# Shaping a helical minibinder against a bacterial nucleotidyltransferase domain

The target is a bacterial polymerase beta nucleotidyltransferase domain-containing protein: MNNQVRDRRREKFLNILQVNGVGLAYFLGSQKELGPARLRGETVEGKPDSDLDLGVVLLEHPLDYWEGQKLRQRLEEALAPLFAPLRLHLLLLEEENAHVQYAAIRGLQAYAVNEDFARRYRRRVLTLYGDWHSWWP

The starting design is an 85-residue minibinder: DRIRRLILRALRRRPFSRAVLAALRRLLQQAEYADRQIREYGRRISRARGEDDDDEFDRAVSALIEFSRQVRKDAREALRIIAAA

Binder helix 3 lies across the target's nonpolar Leu28, Leu91, Val100 and Ala103, with the charged Lys32, Asp51 and Glu96 nearby. Binder helix 2 meets the target's His99, Tyr102 and Trp136. All structures and outcomes here are computed predictions, untested by experiment.

Each design modifies the best design so far. Changed residues always belong to the binder, and their contact partners to the target.

## The target's Lys32 loop and binder helix 1

The first design is D58T+R80V. Asp58 rests against the target's Gly29 and forms a salt bridge with Lys32, while Arg80 grazes Trp66. The pair is predicted to be strongly deleterious. No reliable binding pose emerges, possibly because uncharged threonine cannot replace the salt bridge.

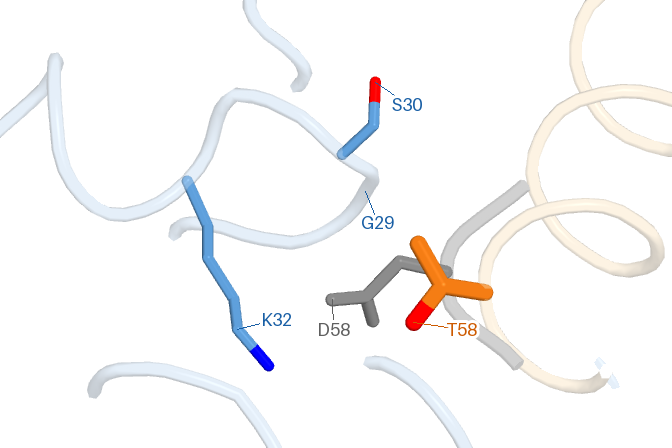
D58T beside target Gly29, Ser30 and Lys32, with the old side chain gray, the new one orange and target residues blue. The close-ups each come from a single predicted structure, whose polar contacts are dashed; the description keeps to bonds found in a majority of the models.

R43M+D58S+R72E changes Asp58 again, along with Arg43, which lies against Trp136, and Arg72, which pairs with Glu96. It scores far below the start and cannot be placed with confidence. Two salt bridges are given up, and the new glutamate may repel the target's Glu96.

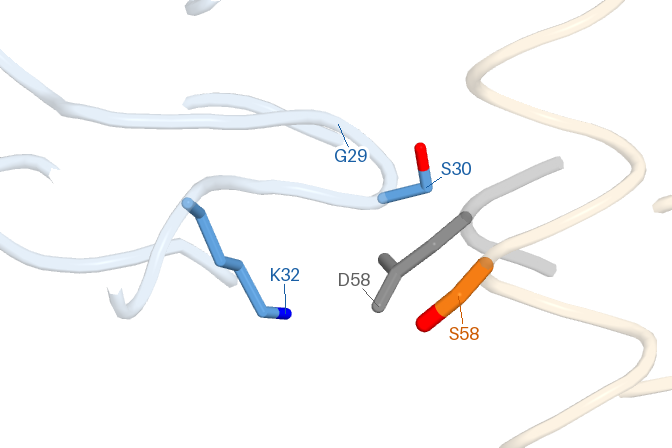
D58S beside target Gly29, Ser30 and Lys32.

I3H+L6N replaces two helix 1 residues that have no consistent target contact. The design ranks better, and both changes are carried forward. His3 settles against the target's Tyr65, Asn6 brushes the same ring, and binder Arg2 gains hydrogen bonds to the backbone of Pro62 and Leu63. Recruiting helix 1 probably explains the gain, though neither change can take the credit alone.

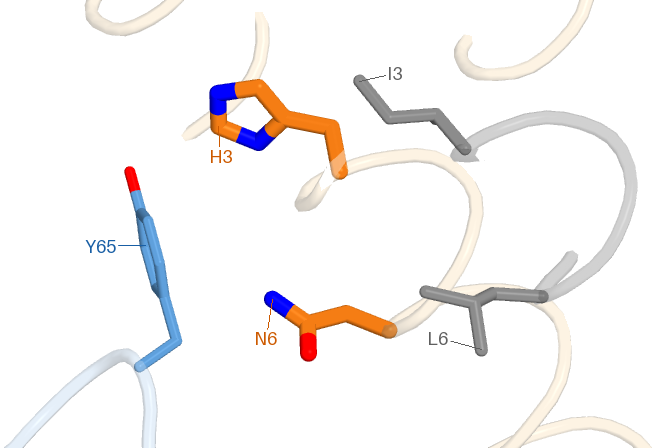
I3H and L6N near target Tyr65, with the old binder laid onto the new pose.

## Around the target's Tyr102 and Trp136

R43K+F57M alters Arg43, next to Trp136, and Phe57, which nestles against Tyr102, Ala103 and Arg106. The result is computed to be unfavorable. Lys43 still reaches Trp136, but Met57 keeps only Tyr102, suggesting that a broad ring covers this patch better than a flexible chain.

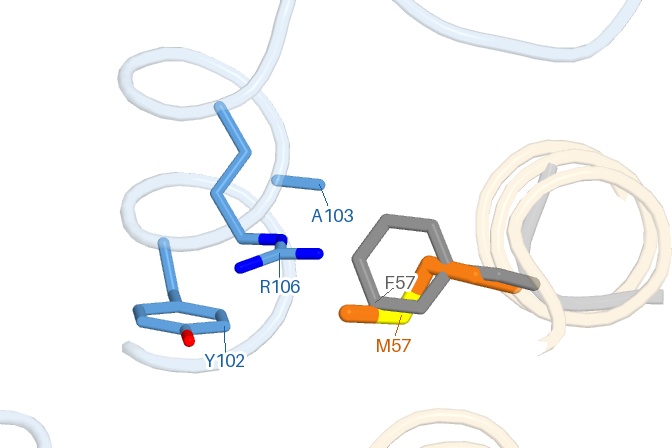
F57M with target Tyr102, Ala103 and Arg106.

S46Q+F57N replaces the same phenylalanine together with Ser46, which hydrogen-bonds to Tyr129. This design ranks far worse and has no dependable pose. Small, polar asparagine is probably a poor substitute for the ring, although glutamine may contribute to the loss.

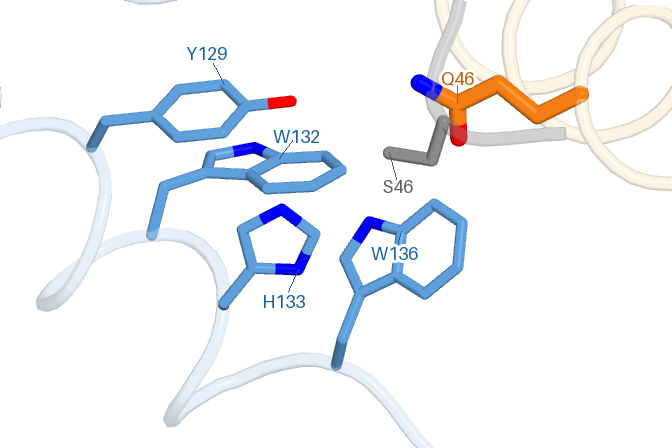
S46Q laid onto the earlier pose, near target Tyr129, Trp132, His133 and Trp136.

In R39W+S62H+S68N, the original Ser62 hydrogen-bonds to the side chain and backbone of the target's Ser30. Arg39 only skims Trp132, as Ser68 does Glu96 and Asn97. The combination is predicted to be very harmful. Trp39 meets Trp132 and Trp136, Asn68 stays peripheral, and binder Arg69 gains a hydrogen bond to His89. However, His62 leaves Ser30 for Ser50, and binder Arg2 loses its backbone partners. The lost hydrogen bonds seem to outweigh the additions.

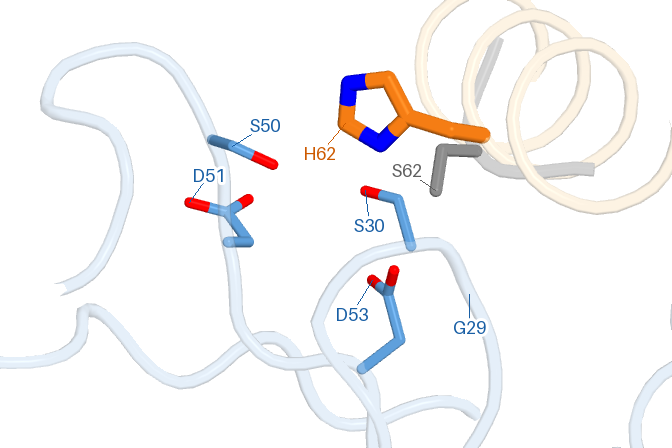
S62H among target Gly29, Ser30, Ser50, Asp51 and Asp53.

G42L+R49K changes Gly42, in faint contact with His99 and Trp132, and Arg49, which lies along Tyr102 and hydrogen-bonds to it despite the like charge of nearby Arg106. It scores far below the best design so far. Leu42 contacts His99, Trp132 and Trp136, and binder Arg39 also reaches Trp136. Lys49 touches Tyr102 and Tyr129 without the hydrogen bond, and binder Arg2 again loses its bonds. Extra packing apparently does not compensate.

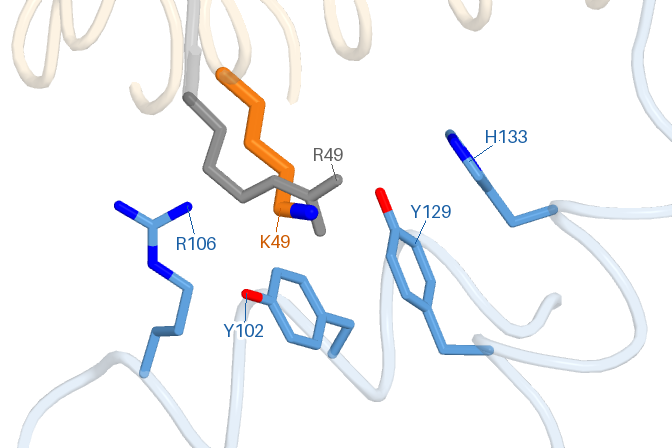
R49K with target Tyr102, Arg106, Tyr129 and His133.

## The contact faces of binder helices 2 and 3

I38Y+S46Y+V61W puts aromatic rings where Ile38 meets Asn97, Ser46 bonds to Tyr129 and Val61 sits against Ala103. These changes are computed to be highly unfavorable, leaving the binder's placement uncertain. Tryptophan may be too large for valine's space, but either tyrosine could also interfere.

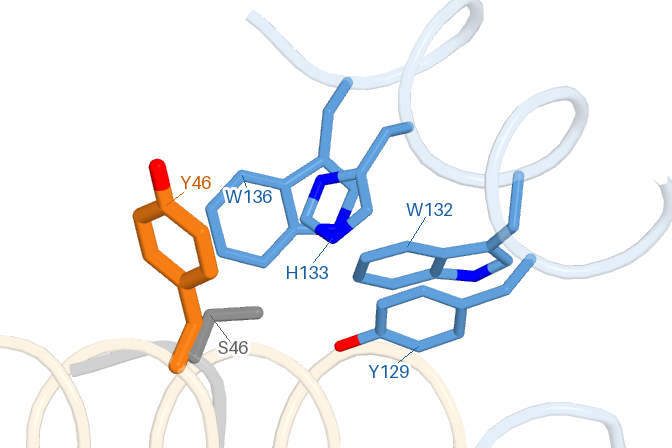
S46Y laid onto the earlier pose, beside target Tyr129, Trp132, His133 and Trp136.

I38V+D58E+I65L changes Ile38 at Asn97, Asp58 at the Lys32 loop, and Ile65, which fits among Leu28, Asp53, Leu91 and Val100. The design ranks far worse, with no trustworthy pose. Each change preserves chemical class, so side-chain length or branching probably matters at one or more of these positions.

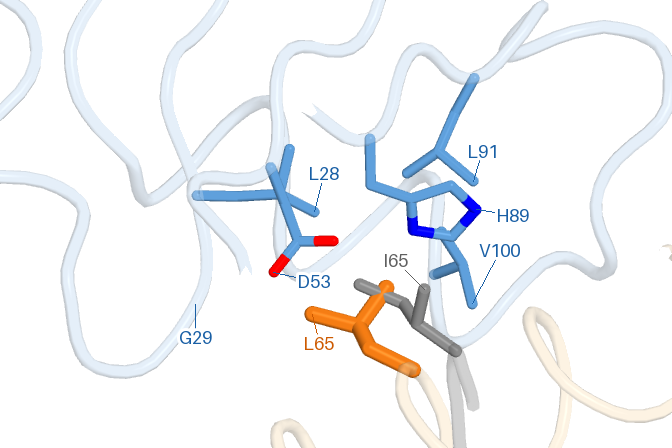
I65L among target Leu28, Asp53, Leu91 and Val100.

G42H+R49S+S68H replaces Arg49, the partner of Tyr102, and two lightly engaged residues: Gly42 near His99 and Trp132, and Ser68 near Glu96 and Asn97. The set is predicted to be strongly deleterious. His42 leans on His99, but Ser49 and His68 make only glancing contacts, and binder Arg2 loses its hydrogen bonds. Serine is likely too short to do arginine's work at Tyr102.

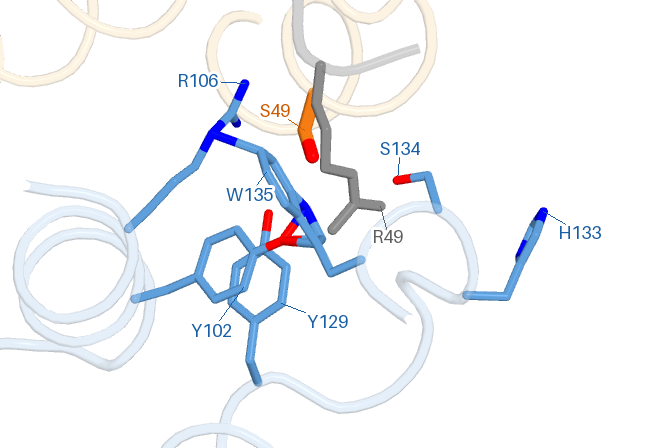
R49S with target Tyr102, Arg106, Tyr129 and His133.

R43K+F57V+L64R alters Arg43 at Trp136, Phe57 at the Tyr102 patch, and Leu64, which covers His99 and Val100. It scores far below the best design so far, and no convincing complex forms. Shrinking the ring while putting a charge against the target's Val100 plausibly disrupts the nonpolar center.

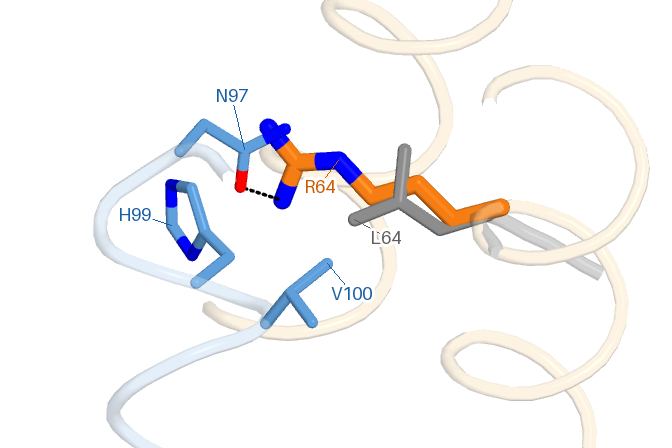
L64R beside target Asn97, His99 and Val100.

I38V+R49L+I65L revisits Ile38 at Asn97, Arg49 at Tyr102 and Ile65 at the Leu28 and Leu91 patch. It is computed to be very unfavorable, with an unresolved pose. Leucine cannot supply the side-chain hydrogen bond of Arg49, though the two isoleucine changes, shared with an earlier loss, could equally be responsible.

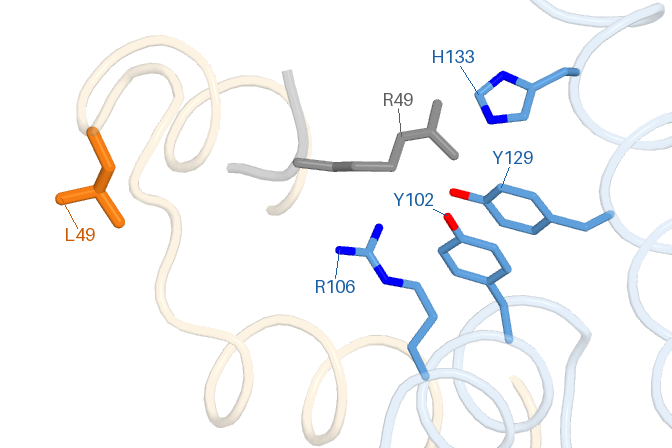
R49L laid onto the earlier pose, near target Tyr102, Arg106, Tyr129 and His133.

In I45K+R72Y, the outgoing Ile45 rests on His99 and Arg72 forms a salt bridge with Glu96. The pair is predicted to be severely harmful, and the binder finds no reliable position. One change adds charge at a packing contact and the other removes it from an ion pair, so either could be costly.

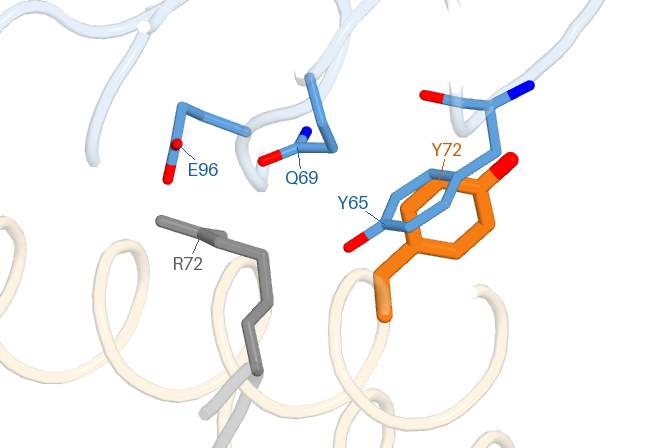
R72Y laid onto the earlier pose, with target Tyr65, Gln69 and Glu96.

R43K+R49N+V61Y changes the residues that meet Trp136, Tyr102 and Ala103, respectively. This design ranks far worse and yields no credible pose. Asparagine may fall short of Tyr102, while tyrosine, like tryptophan before it, may crowd Ala103.

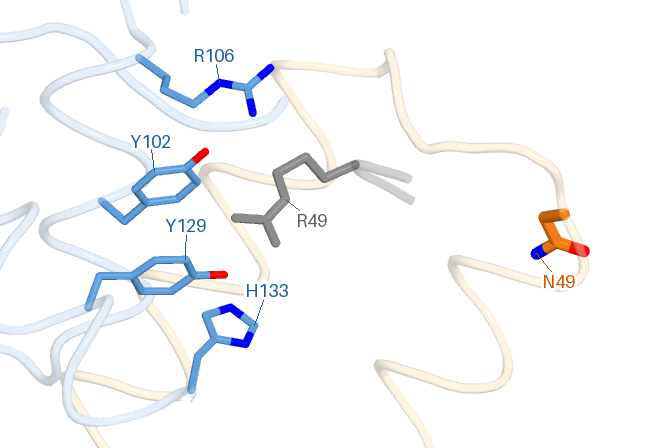
R49N laid onto the earlier pose, beside target Tyr102, Arg106, Tyr129 and His133.

## The rim and its charged contacts

R2W+D58E+L64A involves Arg2, bonded to the backbone of Pro62 and Leu63, Asp58 at the Lys32 loop, and Leu64 over His99 and Val100. It is predicted to be highly deleterious. With the pose uncertain, lost hydrogen bonds, a longer acid and reduced nonpolar cover all remain possible causes.

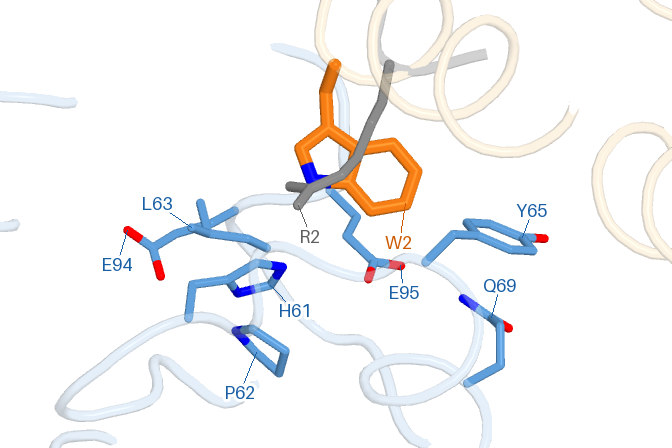
R2W near target Pro62, Leu63, Tyr65 and Glu95.

S46F+G50R+A83L replaces Ser46, the hydrogen-bond partner of Tyr129, and two residues without lasting target contacts. It scores above the best design so far, and all three changes are kept. Phe46 lies against Trp132, His133 and Trp136, while Arg50 and Leu83 stay unengaged. Aromatic packing may more than repay the lost bond, although S46F is not tested alone. The earlier design with tyrosine here also changed binder Ile38 and Val61, so it does not show that a ring is unwelcome.

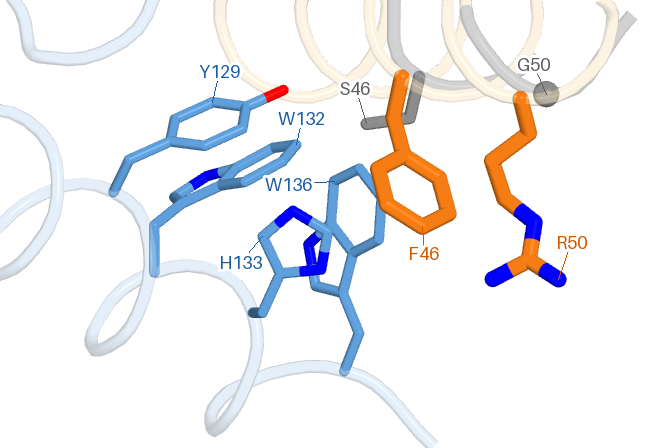
S46F and G50R with target Tyr129, Trp132, His133 and Trp136.

D58E+V61L+R69K alters Asp58 at the Lys32 loop, Val61 at Ala103, and Arg69, which pairs with Asp51 and leans on His89. The result is computed to be strongly unfavorable, with no well-defined pose. Charges are preserved, which points to shape and reach as the likely problem.

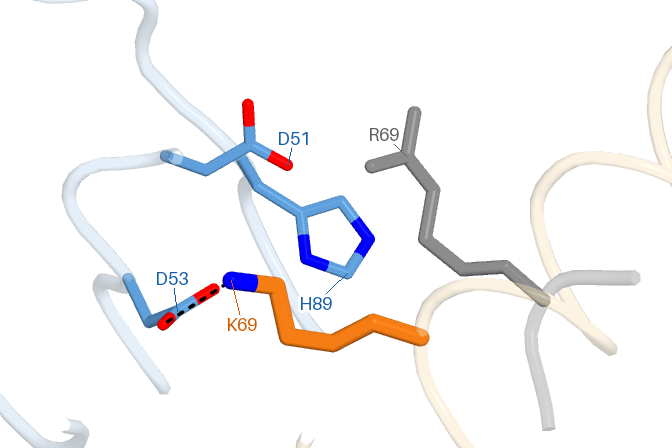
R69K beside target Asp51, Asp53 and His89.

R44L+D58E+R76E combines the same Asp58 change with changes to Arg44, which has no stable partner, and Arg76, which grazes Tyr65 and Gln69. It ranks worse. Glu58 retains the Lys32 salt bridge but loses the close fit against Gly29, Ser30 and Lys32. Glu76 hydrogen-bonds to Tyr65 and lies against it and Trp66. The loop seems to suit the shorter aspartate, though an effect of Leu44 cannot be excluded.

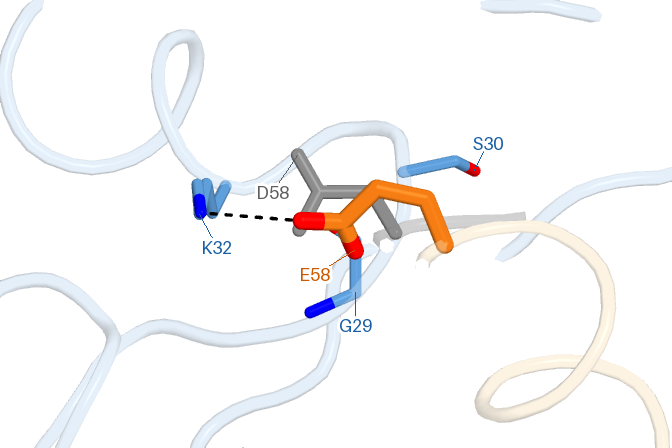
D58E with target Gly29, Ser30 and Lys32.

S68N+A75I+R76E changes Arg76 again, along with Ser68, which brushes Asn97, and Ala75, which has no regular contact. The combination is predicted to be beneficial and is retained. Glu76 again engages Tyr65 and Trp66, and binder Arg2 now lies along Glu95, Glu96 and Asn97. Asn68 touches the target only lightly, and Ile75 remains unengaged. Glutamate accepting a hydrogen bond from tyrosine is a plausible benefit, but R76E and S68N each also appear in a lower-ranked design, so the accompanying changes matter.

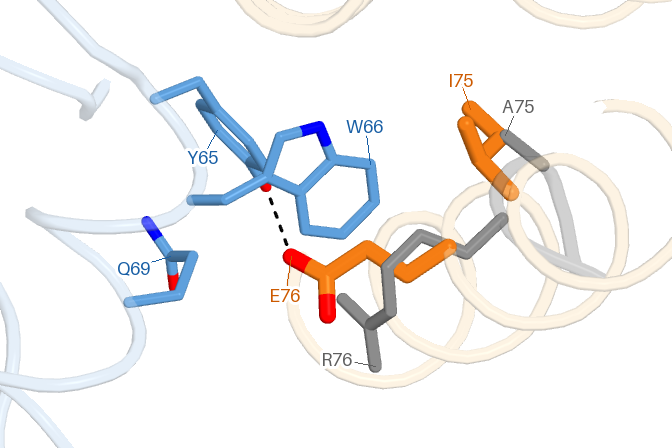
R76E and A75I near target Tyr65, Trp66 and Gln69.

## The whole interface

The best design overall carries I3H+L6N+S46F+G50R+S68N+A75I+R76E+A83L: DRHRRNILRALRRRPFSRAVLAALRRLLQQAEYADRQIREYGRRIFRARREDDDDEFDRAVSALIEFNRQVRKDIEEALRIILAA

It ranks far better than the start, and its interface is predicted with confidence. Binder Asn6, Arg9, Ala10, Arg72, Glu76, Leu79 and Arg80 gather around the target's Tyr65 and Trp66. Some contacts have shifted: binder Arg2 now bonds to the backbone of Glu94, and Phe46 sits against His133 and Pro137.

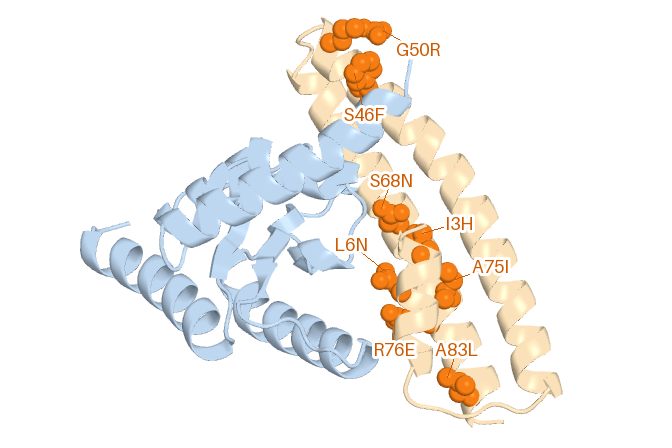
The final complex, with the target pale blue, the binder pale orange and side chains that differ from the start as orange spheres.

The predictions favor a closely fitted nonpolar center on binder helix 3: a ring at 57 against the target's Tyr102, a compact valine at 61 against Ala103, and Leu64 and Ile65 over Val100. Around it they favor short polar residues, Asp58 and Ser62, at the target's Lys32 loop, and long arginines at 49, 69 and 72 reaching Tyr102, Asp51 and Glu96. At the rim, the better designs add an aromatic residue at 46, and polar helix 1 residues and Glu76 near the target's Tyr65.

Because every design combines changes, these preferences are inferences. They argue against enlarging binder position 61, removing the ring at 57, placing charge at 45 or 64, giving up the salt bridges, or assuming that a chemically similar side chain will fit the same space.